# A nanobody against the N-terminal surface of dihydrofolate reductase

The surface this nanobody covers on Thiomicrospira dihydrofolate reductase is made mostly of loops: the first few residues of the chain, a loop leading out of a nearby helix, and part of another loop much further along the sequence. It offers acidic side chains, exposed backbone and small nonpolar patches.

Target sequence: MKLEQAIVITGAGQRIGLALAQHLLAQGDYPLVFTYRTRKPGVEALLDAGAVGFQVDFNQADAVASLMSRLTEQVGSMRALIHNASLWWPDSEPNALQKQFDVHVRAPYELNQACLPLLQACDGPNKDIISISDARVVQGHPAKIAYMATKAALENMTLSFAQAFAPAVKVNAIAPALLTFHPQDSAEYRQARFDRLLLPMEPGAEVLCQAVDYLLDSPYTTGTIMSLDGGSRLVGQRLDSNK

Starting nanobody: QVQLVESGGGLVQAGGSLRLSCAASGRTDSLKGMGWFRQAPGKEREIVGAIRFKDDGTYYADSVRGRVTISRDYAQNTVYLQMNSLKPEDTAVYYCAAAEKYIDFLSSKGYSELYWGQGTQVTVSS

Here is the predicted structure of the unmutated complex.
């Protein structure tokens, strides 16, 4: 028997994607399928917990076709598709734009279309596509030009696919700010980040898990870009008003 | 301990309808879903469908989709299988099953983790 009502998460071998995958597995509601590029300890943890993993490099031209061949052998219907795979290259690197385009734009575009039949085959009223963007897209960033451009394209595609796949599939994005610090981040860096938040905290991956749970459960949410940024996009307005 | 008792099986004409019931008793607080399986003579036991207790979300096998409905009575710890437009190929022993994790209905890997009823015979004559 193929897996039924599977949740598929791209790029779930580490950090936020791993935390989300573990969260969904612990709920015990849906089979979990994930992709990873590099076989890190998080990949082994998910496999040991009963998830099905596929190694995929979305920079390869045939990556989606190859993934779909393997996926359709094991999955009969899909509850949700979560585009979490992400790549950051500095603008100084050769092919930075193309490499990030492949991961943030081409792969989600191709996967949405290729997975639509599996999403439609899932029982129940709610089927979901959820993309993980970045809260800074609305402001841009001078050191992340290609990255932000490709995330903006992903957000626009979210709006277009929400219209095209309605009412069968809800299509949304979550745009987080920094959710966790790296262990090597200095106290000064951490405080500077807190100063740029209306809600000064390190929220952890839990806030992403909560947002995903809401989108999966909501029958009335489609076509939204949900900010998880502690209000950071509004801090400038507040500082100006206090002058 | 979880005990599952099926009822409502019997003989029915092709094109007819039948409603099966499964009452759960014992330590039921940990259950996250219930479902139905069937086994025709000489065949493997196969899922018919399941209901998740969290939100009454359902799953149905392709062979019965559109002809069966699973529903739940919270007050009685009972799950029903309504079967319509019955065909001779629906003849089987029907088993109720219960799960502490709903995912155990969604792949054959999980079936060993289910609690099982004793089964009730359904015979569809032409």

Residues are numbered sequentially along each chain, not by an antibody scheme. All structures here are predicted, and all outcomes are computed from them rather than measured.

In the starting design, the binder's I47, Y59 and Y111 gather around target M1. From CDR2, K54 forms a salt bridge with target D29, and R52 lies against target D29 and Y30. CDR3 makes backbone hydrogen bonds with target E4 and G28, while framework residues Y60 and R65 engage target D123. Each step edits the current lead, meaning the best design so far.

## CDR2 and CDR3 against the target's loops

Step 1 makes G57S in CDR2, and the design ranks about level with the start. Glycine has no steady contact with the target, and serine only grazes target P125. A small polar group at the margin seems to matter little, although binder R52 loses its contact with target D29 and binder T58 its hydrogen bond to target Q5. The starting design remains the current lead.

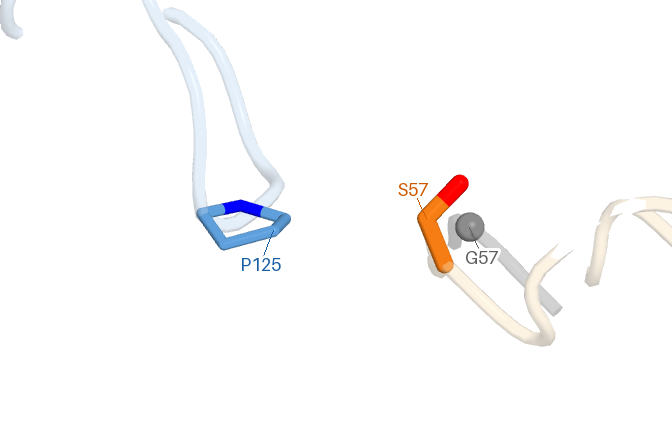
G57S near target P125, with the old side chain in gray, the new one in orange and target residues in blue. Only one of the repeated predictions is pictured each time, with dashes for its possible hydrogen bonds; only those that persist from model to model count as bonds in the text.

Step 2, L106H in CDR3, ranks far worse. Leucine nestles against target E4, Q5 and P31, and its backbone hydrogen-bonds to that of E4. With histidine, the binder cannot be placed reliably, so there are no new contacts to read. A flat, polar ring is plausibly a poor substitute for a branched hydrocarbon here. Leucine stays.

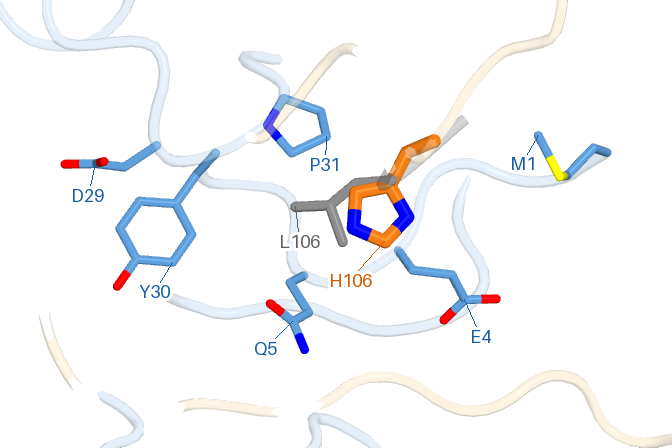
L106H with target M1, E4, Q5, D29, Y30 and P31.

Step 3 introduces Y102P in CDR3, and the design is predicted to bind far more tightly. Tyrosine's backbone hydrogen-bonds to the backbone of target G28, whereas proline loses that bond and only brushes target G28 and D29. The contacts do not explain the gain. Proline restricts backbone rotation, so it may hold CDR3 in a shape that suits this surface. Y102P joins the current lead.

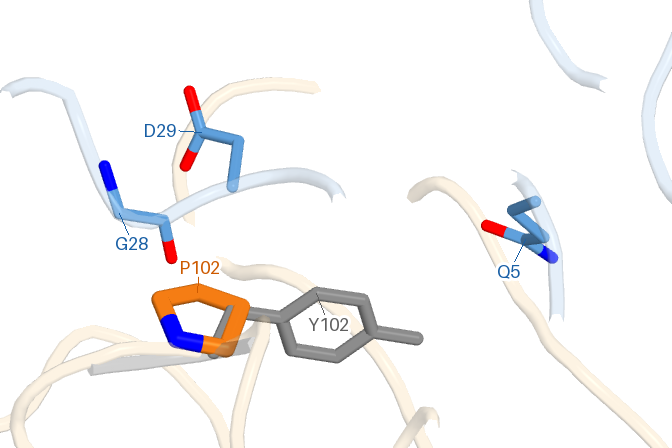
Y102P beside target Q5, G28 and D29.

With S108M in CDR3, step 4 ranks worse. Serine makes only glancing contact with target M1, while methionine rests against it. Added nonpolar contact often helps, but other binder residues already flank M1, and a small polar side chain may fit among them more easily. The edit is dropped.

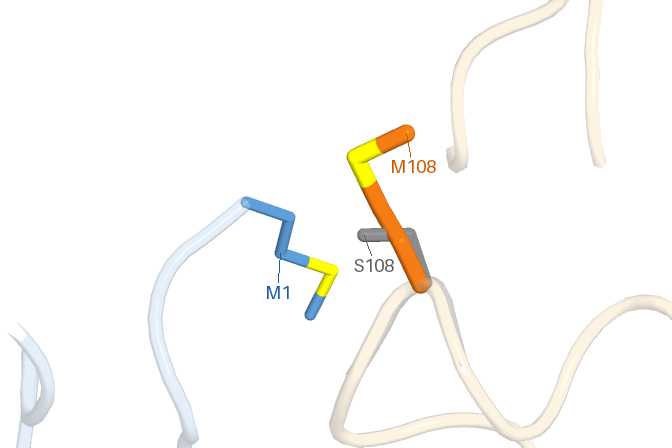
S108M next to target M1.

Step 5 tries I103Y in CDR3, which ranks better. Isoleucine lies against target G28, Y30 and P31, with a backbone hydrogen bond to G28. Tyrosine keeps all of this and also reaches target D29 and, in the helix, L25. The larger side chain probably helps by covering more of the junction between helix and loop. The current lead now carries Y102P+I103Y.

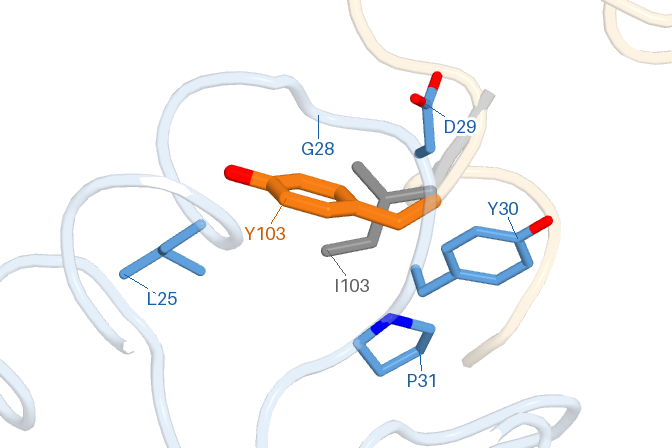
I103Y with target L25, G28, D29, Y30 and P31.

## CDR2 beside target M1, E4 and D29

Step 6 makes Y59V, and predicted binding is far weaker. Tyrosine spans target M1 and E4, but valine reaches only E4. Binder S108 also loses a hydrogen bond that it makes to the M1 backbone in the current lead. The short side chain appears to leave the target's N-terminus less well supported, and tyrosine is retained.

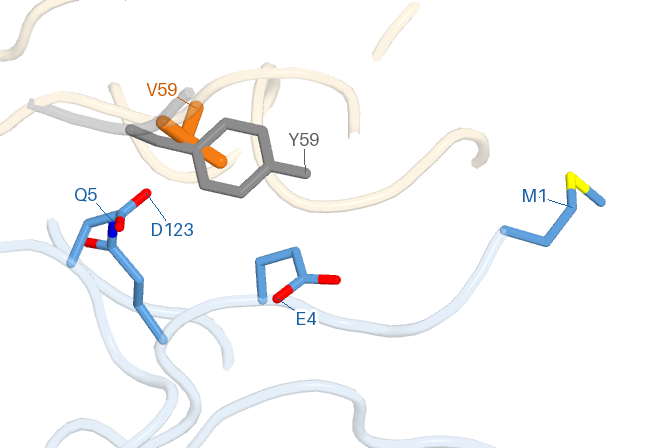
Y59V with target M1, E4, Q5 and D123.

Step 7, K54E, ranks far worse. Lysine pairs its positive charge with target D29, and the glutamate variant yields no trustworthy arrangement of the complex. Reversing the charge would remove the salt bridge and bring like charges together, a likely cause of the drop. The current lead keeps lysine.

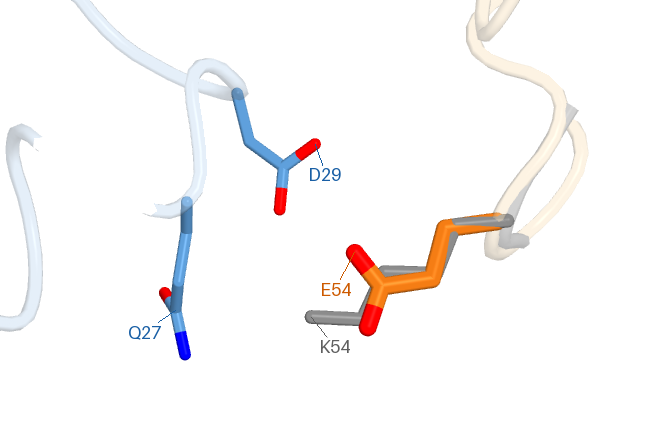
K54E laid onto the earlier design's pose, near target Q27 and D29.

In step 8, Y59F leaves the ranking essentially unchanged. Phenylalanine lies against target M1 and E4 just as tyrosine does. Set beside the valine result, this suggests that the aromatic ring does the work and the hydroxyl adds little. With no gain, the current lead stays as it is.

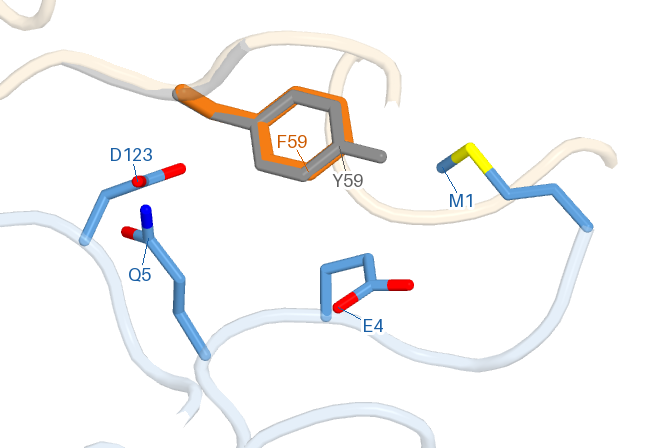
Y59F with target M1, E4, Q5 and D123.

Step 9 brings K54N, and the design ranks far below the current lead. Where lysine gave a salt bridge to target D29, asparagine leaves the binder's placement uncertain. Asparagine is neutral, so repulsion cannot account for both results at this position. The likelier shared cause is the loss of a long, positively charged side chain. The edit is discarded.

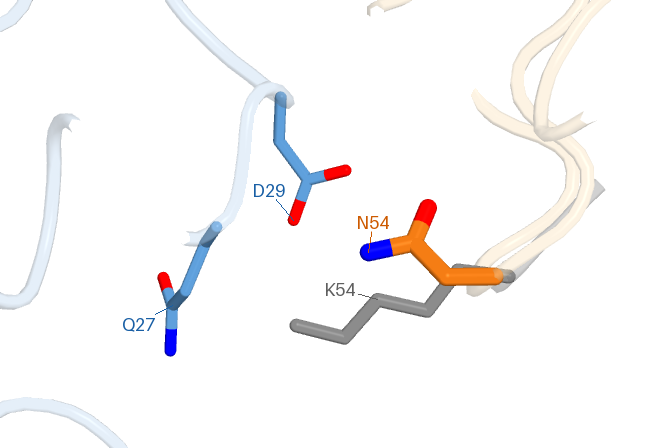
K54N laid onto the earlier design's pose, near target Q27 and D29.

## CDR3 between the target's N-terminal stretch and helix end

Step 10, L106A, is predicted to bind far more weakly. Alanine still touches target P31, but loses leucine's contacts with target E4 and Q5, including the backbone hydrogen bond. Binder S107 parts from target L3, binder Y103 parts from target D29, and binder S108 loses its bond to target M1. New polar links join binder R52, K54 and Y103 to target Q5, D217 and G50, respectively. These may reflect a binder that shifts once leucine's bulk is gone, and they do not make up for the loss. Leucine is kept.

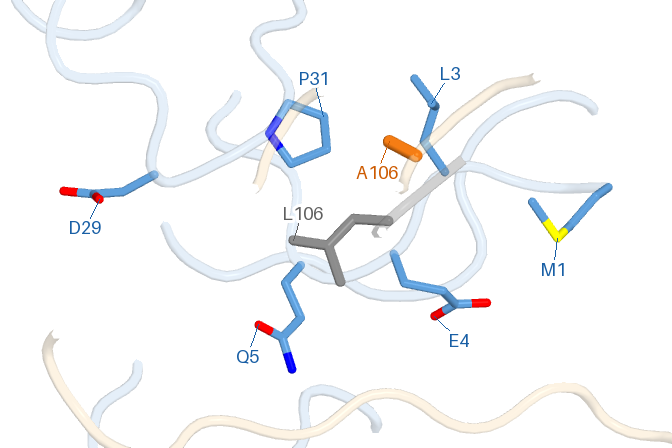
L106A with target M1, L3, E4, Q5, D29 and P31.

Step 11 makes P102R, which ranks far worse. In place of proline's light touch, arginine hydrogen-bonds to target Q5 and the D29 backbone, lies against D29, and restores the backbone bond with target G28. Binder R52 also gains a salt bridge with target D29. These richer contacts do not explain the result. Both tyrosine and arginine fare much worse than proline, which fits the idea that loop shape matters most here. Proline stays.

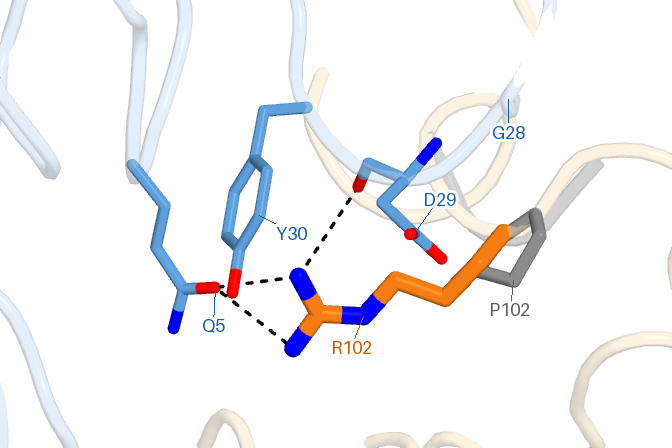
P102R beside target Q5, G28, D29 and Y30.

With Y103R in step 12, predicted binding tightens. Arginine keeps tyrosine's contacts with target L25, G28, Y30 and P31, along with the backbone bond to G28, and adds a hydrogen bond to the L25 backbone. It gives up target D29, against which binder P102 now settles. Backbone carbonyls near a helix's C-terminal end are often free to accept hydrogen bonds, so a long side chain tipped with donors plausibly suits this spot. The edit is carried forward.

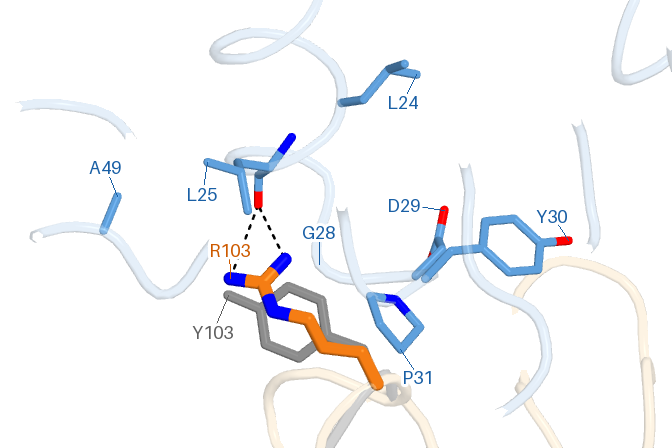
Y103R with target L24, L25, G28, D29, Y30, P31 and A49.

## The side chains facing target Y30 and P31

Step 13, R52L in CDR2, ranks worse. Arginine lies along target D29 and Y30 and hydrogen-bonds to Y30, while leucine keeps only the D29 contact. Elsewhere, binder K32, K54 and R103 gain polar links to target Q27, D217 and D29, respectively, and binder S108 loses its bond to target M1. Leucine is shorter and its side chain cannot donate a hydrogen bond, so losing Y30 is a likely cost. Arginine remains.

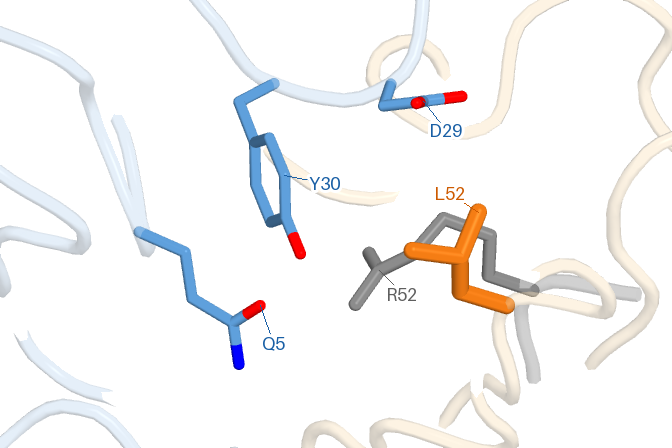
R52L beside target Q5, D29 and Y30.

Step 14 repeats L106A in CDR3, now with R103 in the binder, and again the design ranks far worse. Alanine holds on to target P31 but lets go of target E4 and Q5, and the bond from binder S108 to target M1 disappears. Binder R52, K54 and D55 gain polar links to target Q5, D217 and Y30, respectively, without rescuing the design. The preference for leucine thus holds with either tyrosine or arginine at binder position 103, and the edit is dropped.

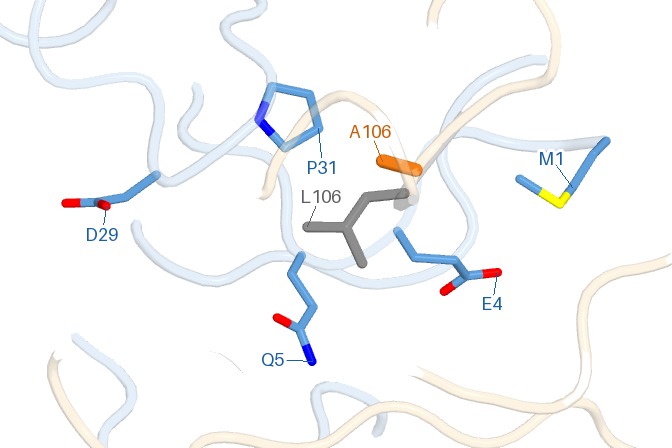
L106A with target M1, E4, Q5, D29 and P31.

## The whole interface

The best design overall carries Y102P+I103R. Its modelled interface is a confident one, and it is predicted to bind far more tightly than the start.

Final nanobody: QVQLVESGGGLVQAGGSLRLSCAASGRTDSLKGMGWFRQAPGKEREIVGAIRFKDDGTYYADSVRGRVTISRDYAQNTVYLQMNSLKPEDTAVYYCAAAEKPRDFLSSKGYSELYWGQGTQVTVSS

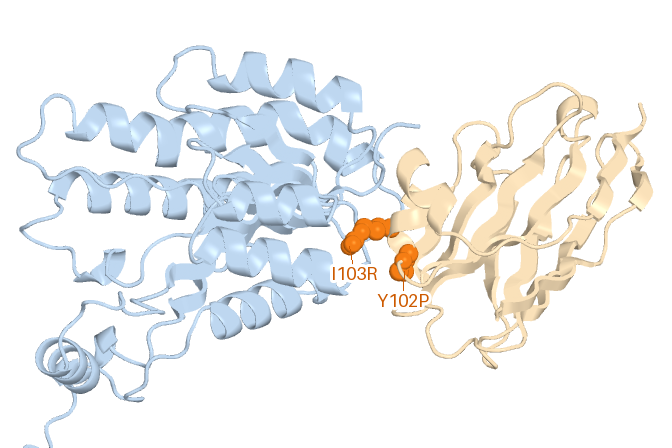
The final complex, with the target in pale blue, the binder in pale orange and the side chains changed by Y102P+I103R as orange spheres.

The predictions favor a binder that holds both the target's N-terminal stretch and its loop from G28 to P31. Along the N-terminal stretch, they favor an aromatic ring at binder position 59, spanning target M1 and E4, and leucine at 106, against target E4, Q5 and P31. Serine at binder position 108 suits the M1 backbone. The contacts of binder I47 and Y111 with target M1, and of binder Y60 and R65 with target D123, persist but are untested.

Along the loop, the predictions favor lysine at binder position 54 for target D29 and arginine at 52 for target Y30. In CDR3, they favor proline at 102, probably for its shape, and a long hydrogen-bond donor at 103 that reaches target L25.

They disfavor removing or reversing the binder's charge at 54, shrinking 59 or 106, and placing histidine at 106, leucine at 52, methionine at 108 or arginine at 102. Extra contacts alone are a poor guide to predicted binding on this surface.